The target is a DUF2442 domain-containing protein from Ignavibacteria, possibly just one domain of it. Its site spans strands, loops and helical segments, and the binder is a nanobody, numbered sequentially along its chain.

Target: MPRLVSVKPNDSLKIFLRYEDGVEGHIDLSKTIDRNGFDELRDYSQFSKIYFDEHTDELCWPCGVRMCTNALYRQVSLLSLMNRLKISIDNV

Starting nanobody: QVQLQESGGGLVQPGGSLRLSCAASGSISGIDFVGWYRQAPGKQREQVATIFSDGSTRYADSVKGRFTISRDNAKNTVYLQMNSLKPEDTAVYYCNAVLVDDDGRGRESWGQGTQVTVSS

Modelled complex:
């Protein structure tokens, strides 16, 4: 699996991810946060403190929430492919 | 990389107090957050308290009102004041520091730990 090289949060519970193979895109974490009861992350002052640990391949927050980056890579890869093929409704 | 050394652990009676220190070998003014974790035998390591670069703090529910984290940038030291200690607070306490770069990559440093034992 390609490794994550960058993460950038925004104020709508999305993160921008870039992997070493050039795969990149935004992921909406709102459903994950709701589903898992990570209520503290809805506060941008906490959400924005995301970082990644390249030794464990985890996205981390200081409140103790951690996520594996490999499942996110599959989602980002699909979104990246759709964007390159210009099948996004936003471009039509 | 910042090197961390904990001190101040020991044996104390229930209801007593201890002050843990986490001394950094480098400047802590550039570190994004510093925290205390603890691990009791047979349990997972848990977050206890964190202090962020802006001075804000976060505590685990089990220690709220009893523990206080603070920082002295001039001494490159973070403190954990532990009051009203209970036998359940018995654990090895670890200091952790995280520096986050412009890409969001975290560099974690951990101390070796200091034992806190609360026993009559």

Every structure and outcome here is a computed prediction, untested by experiment. Each step edits the best design so far, the parent sequence.

Problem: What follows from F to I at position 52 in the binder's CDR2, with V to L at 100 in CDR3?

Solution: The variant greatly underperforms in silico, with no reliable pose. Binder F52 had rested against target K49 and P62, and V100 against target Y51. Either edit could be responsible.

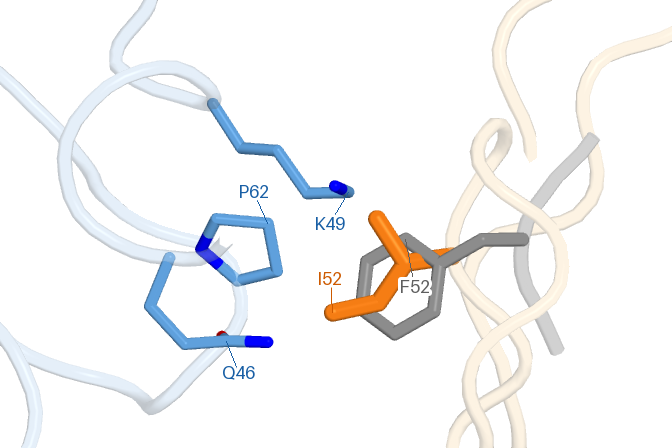
F to I at 52 on the parent's pose, near target Q46, K49 and P62; old side chains are gray, new ones orange and target residues blue. These views use one predicted model apiece and draw its polar contacts as dashes; the text counts only contacts that most of the models share.

Problem: How does V to M at 34 in CDR1 fare alongside V to I at 100?

Solution: The pair is predicted to improve binding and becomes the parent sequence. Position 34 makes no steady contact either way, while the larger I100 still meets target Y51. The pose shifts, bringing binder Y37, Q47 and E108 to target P62, C63 and Y51, respectively. Neither edit can take sole credit.

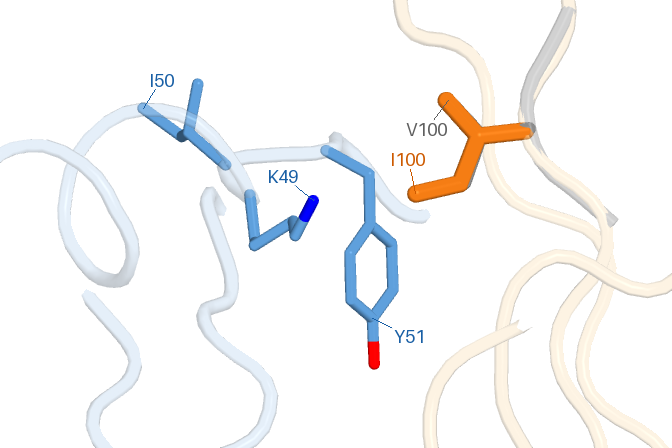
V to I at 100, with target K49, I50 and Y51.

Problem: What about F to L at 33, T to I at 50, V to Y at 98 and R to G at 105?

Solution: Binding is far less likely, by the model, and no dependable pose emerges. Binder F33 and V98 had shared target Y51, and T50 grazed target P62. Glycine also cannot replace R105's salt bridge to target E54.

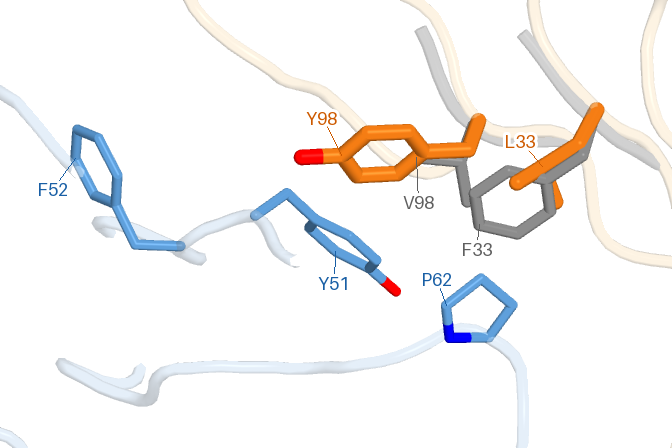
V to Y at 98 and F to L at 33 on the parent's pose, near target Y51, F52 and P62.

Problem: Suppose we combine F to E at 52, R to K at 58, V to L at 98 and G to V at 106?

Solution: This is expected to hurt badly, leaving the placement uncertain. Glutamate puts charge where a ring met target P62, and lysine may not reproduce R58's salt bridge to target E40. Valine could crowd the backbone hydrogen bond from G106 to target F52.

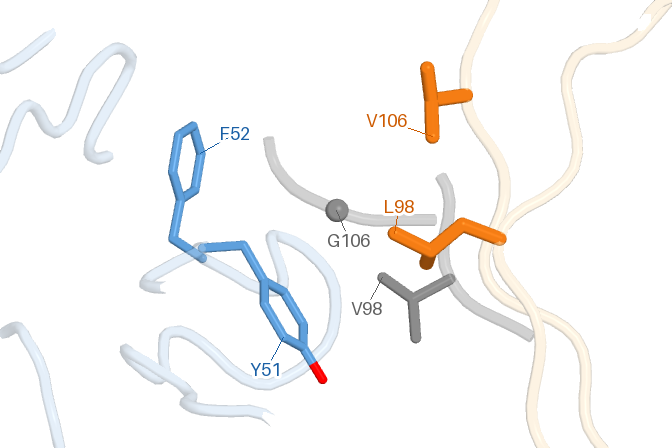
G to V at 106 and V to L at 98 on the parent's pose, near target Y51 and F52.

Problem: Where do F to Y at 33, R to Y at 58, I to N at 100 and G to Y at 104 lead?

Solution: They are predicted to be very harmful, and no pose is trustworthy. The charge facing target E40 disappears, and the side chains covering target Y51 become more polar. A ring also replaces G104, whose backbone paired with target F52.

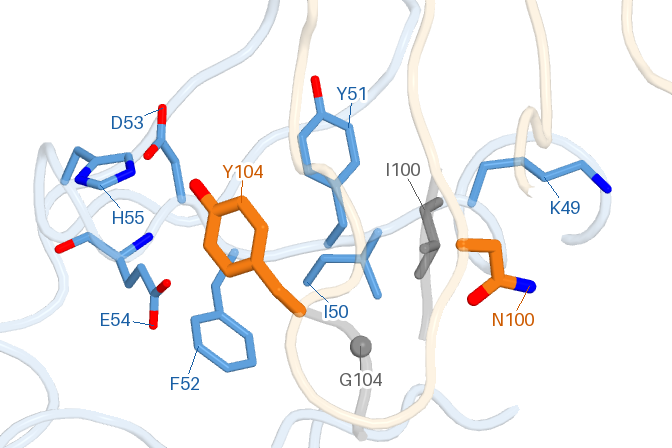
G to Y at 104 and I to N at 100 on the parent's pose, near target residues K49 through H55.

Problem: How does CDR3 take D to L at 103 with G to E at 104?

Solution: Predicted binding is severely impaired, with no convincing pose. These positions had made backbone hydrogen bonds to target V7 and F52. Such pairing depends on loop shape, which the new side chains may disturb.

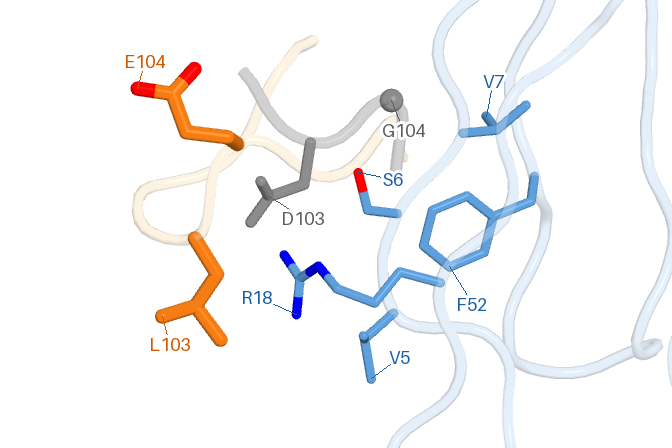
G to E at 104 and D to L at 103 on the parent's pose, near target V5, S6, V7 and F52.

Problem: And R to Y at 105 with G to F at 106?

Solution: The design falls far behind in silico and cannot be placed reliably. Tyrosine might pack against target F52 as arginine did, but it cannot form a salt bridge with target E54. Phenylalanine adds bulk where the backbones met.

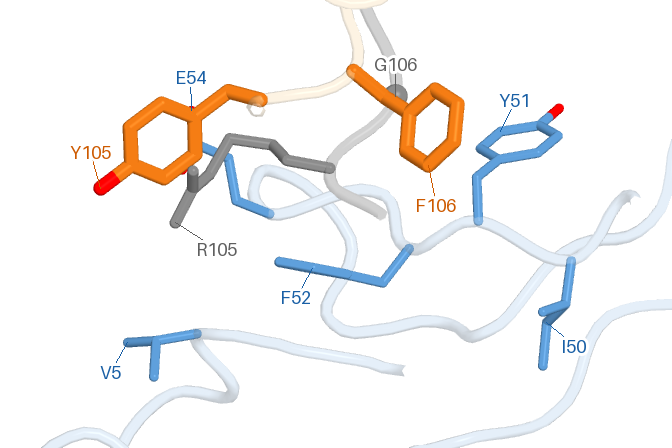
R to Y at 105 and G to F at 106 on the parent's pose, near target Y51, F52 and E54.

Problem: What comes of D to Y at 103, R to Y at 105, G to S at 106 and R to L at 107?

Solution: The model makes binding much less likely and settles on no pose. Both arginines near target E54 are gone, although R107 only brushed it. The backbone pairing at 103 and 106 may suffer too.

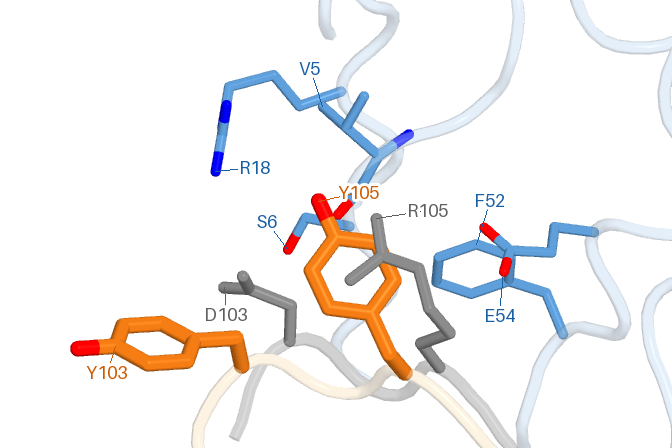
D to Y at 103 and R to Y at 105 on the parent's pose, near target S6, F52 and E54.

Problem: What happens with F to A at 33 and T to L at 50?

Solution: The variant underperforms in silico. It adopts a different pose, with both new residues against target Y44. Losing the ring that covered target Y51 and P62 plausibly removes an anchor.

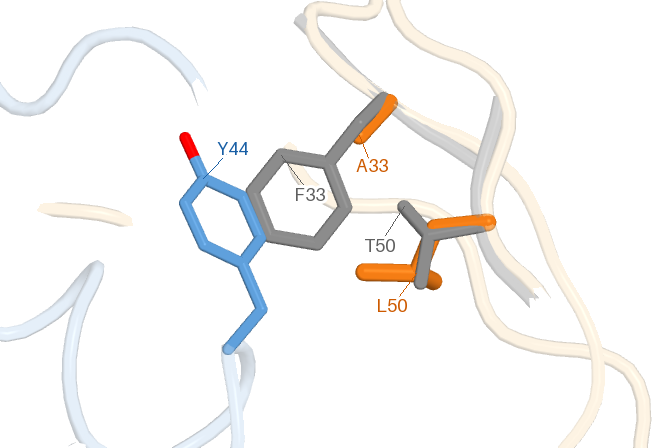
F to A at 33 and T to L at 50 near target Y44, with the old binder laid onto the new pose.

Problem: What does F to W at 33 do alone?

Solution: It is predicted to be helpful and is carried forward. The broader ring keeps target Y51 and P62 and also reaches K49, probably filling this surface better. Binder Q47 takes over from Y37 in hydrogen bonding to target P62's backbone, and R58 gains packing against target E40 and C63. Binder Q47 and E108 lose their earlier packing.

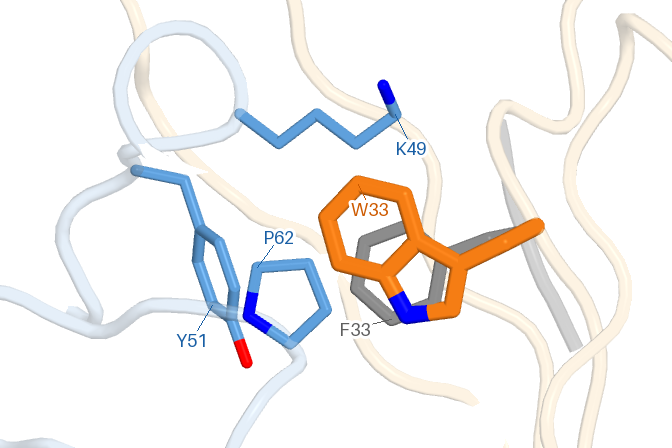
F to W at 33, with target K49, Y51 and P62.

Problem: How about W to R at 33, F to L at 52, I to E at 100 and G to F at 106?

Solution: These edits are expected to do great harm, and no credible pose remains. Both rings facing target K49 and P62 vanish, and charges replace the nonpolar cover on target Y51. Position 106 again gains bulk.

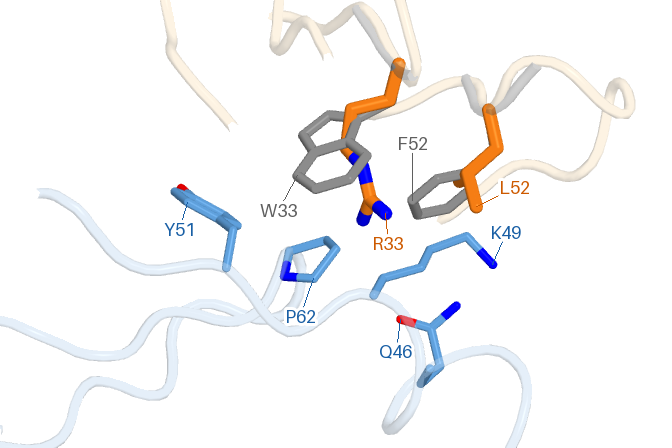
W to R at 33 and F to L at 52 on the parent's pose, near target K49, Y51 and P62.

Problem: What results from S to G at 29, D to N at 32, V to I at 98 and D to S at 103?

Solution: This design outperforms in silico and becomes the parent sequence. Positions 29 and 32 have no steady contact before or after. Binder I98 still meets target Y51, while S103 keeps the packing against target S6 and the backbone bond to V7. Extra nonpolar surface or less negative charge might help, but the unchanged contacts leave the gain unexplained.

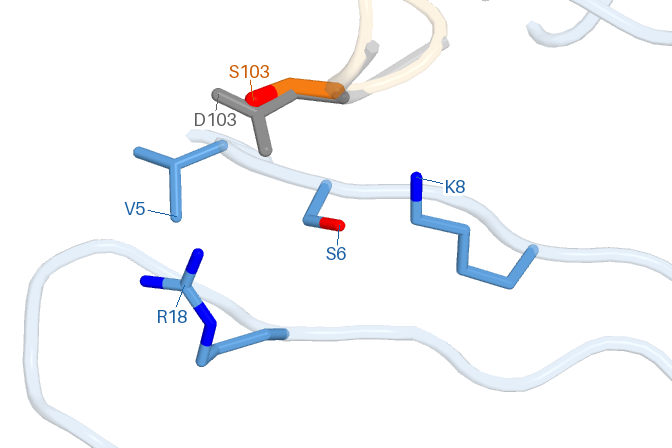
D to S at 103, with target V5, S6, K8 and R18.

Problem: What if we make W to F at 33 and D to S at 102?

Solution: The pair is predicted to impair binding. Position 33 no longer reaches target K49, and 102 loses its faint contact with target K8. The salt bridge to target E54 passes from binder R105 to R107. Tryptophan's earlier benefit suggests that the smaller ring contributes.

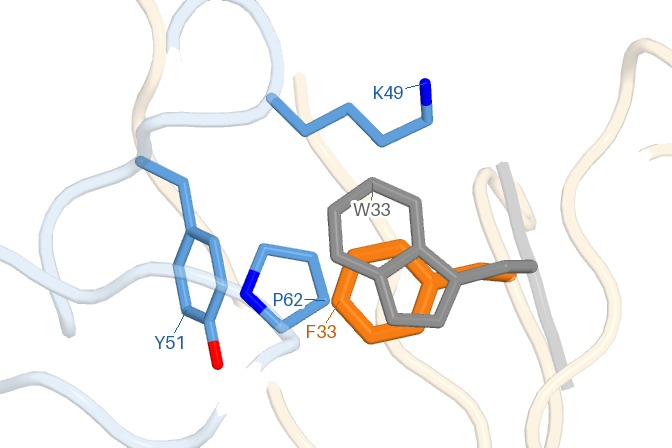
W to F at 33, with target K49, Y51 and P62.

Problem: What is the effect of G to P at 104 alone?

Solution: It is predicted to be severely harmful. The pose changes, and proline merely skims target D53 and R66 instead of pairing with F52. Proline lacks a backbone NH and restricts the loop, so this position probably needs glycine's flexibility.

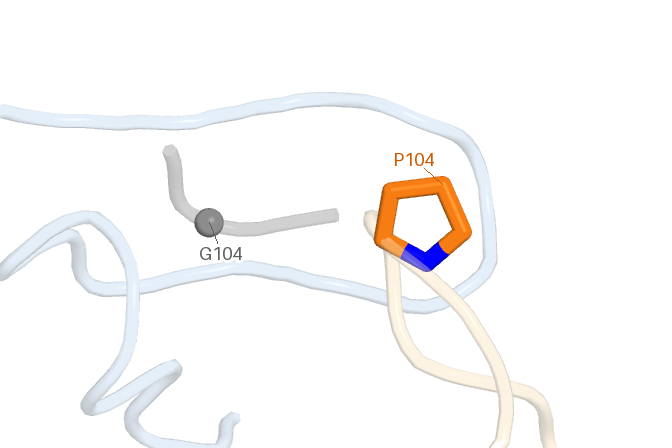
G to P at 104, with the old binder laid onto the new pose and no target residue close enough to draw.

Problem: How do W to F at 33, I to V at 98, I to V at 100 and D to S at 102 fare together?

Solution: The design is less likely to bind, by the model. Both valines still touch target Y51, but the contacts from 33 to target K49 and from 102 to K8 are lost, and R107 again takes over at target E54. The edits at 33 and 102 already underperformed together, so the valines' share is unclear.

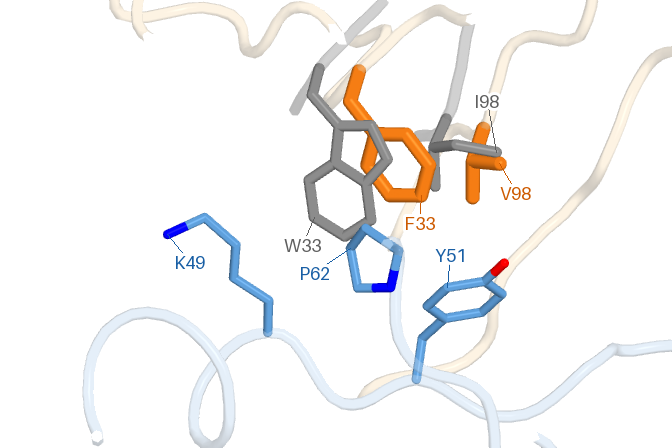
W to F at 33 and I to V at 98, with target K49, Y51 and P62.

Problem: What follows R to A at 58, I to P at 98, G to K at 104 and R to I at 105?

Solution: The variant underperforms by a wide margin in silico. In a changed pose, P98 still meets target Y51, but A58 has no steady contact, and K104 and I105 lie by target R66. The arginine salt bridges to target E40 and E54 are both lost.

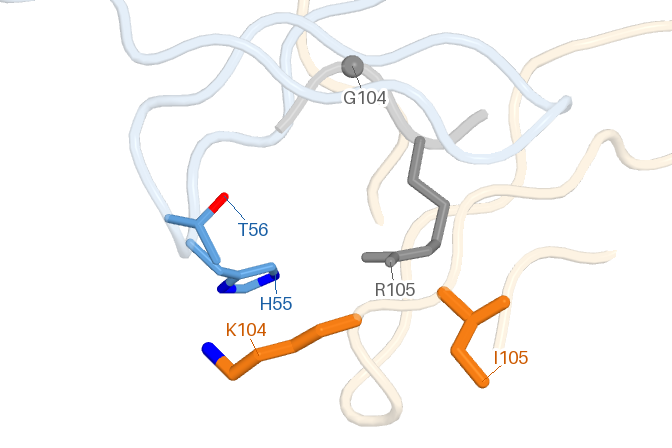
R to I at 105 and G to K at 104 near target H55 and T56, with the old binder laid onto the new pose.

Problem: And R to Y at 58 with R to K at 105?

Solution: This is expected to hurt greatly. The binder sits differently, with Y58 against target Y44 rather than E40 and C63, and K105 just grazing target D53. Keeping a positive charge at 105 does not rescue the pair.

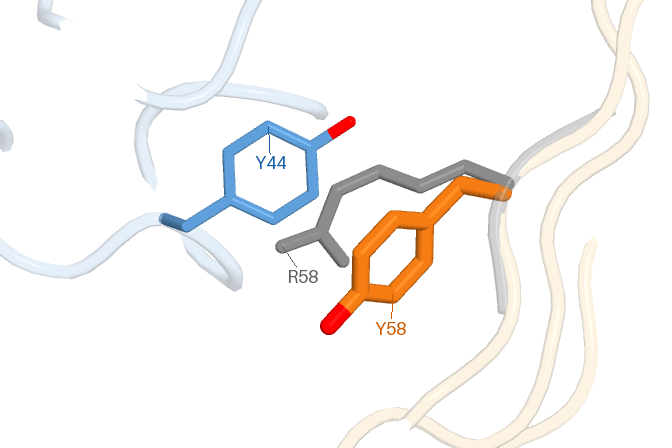
R to Y at 58 near target Y44, with the old binder laid onto the new pose.

Problem: What of F to Q at 52 with G to I at 106?

Solution: Predicted binding is much poorer, with no reliable placement. Glutamine removes the ring against target K49 and P62, while branched isoleucine may obstruct backbone pairing with target F52.

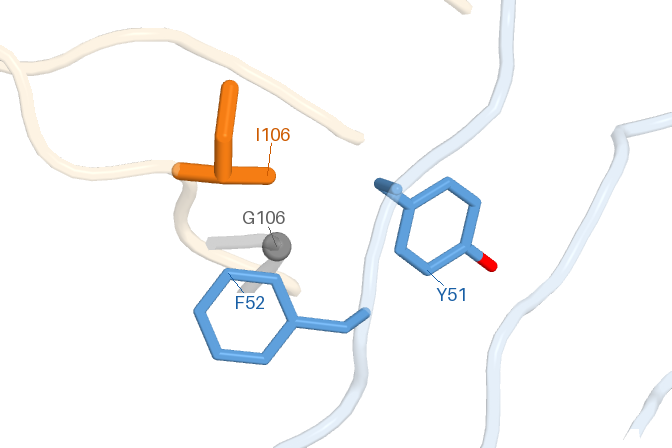
G to I at 106 on the parent's pose, near target Y51 and F52.

The best design carries G29, N32, W33, M34, I98, I100 and S103. It far outperforms the start in silico, with a confidently predicted interface.

Final nanobody: QVQLQESGGGLVQPGGSLRLSCAASGSIGGINWMGWYRQAPGKQREQVATIFSDGSTRYADSVKGRFTISRDNAKNTVYLQMNSLKPEDTAVYYCNAILIDDSGRGRESWGQGTQVTVSS

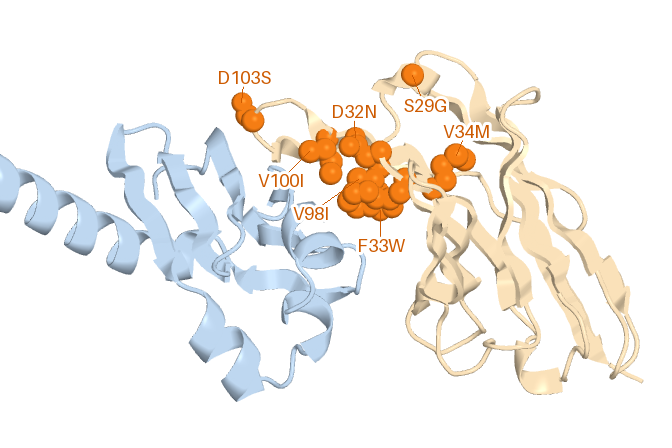
The final complex, target pale blue and binder pale orange, with side chains that differ from the start as orange spheres.

The predictions favor aromatic and aliphatic cover for target K49, Y51 and P62: tryptophan at binder position 33, phenylalanine at 52 and isoleucines at 98 and 100. They favor arginines at 58 and 105, facing target E40 and E54. CDR3 pairs with the target's backbone, through a small serine at 103 against V7 and glycines at 104 and 106 against F52.

They disfavor shrinking the rings, charging the nonpolar patch, or replacing those arginines and glycines. Only tryptophan's benefit at 33 and proline's harm at 104 are tested alone, so the other preferences are inferences from combined edits.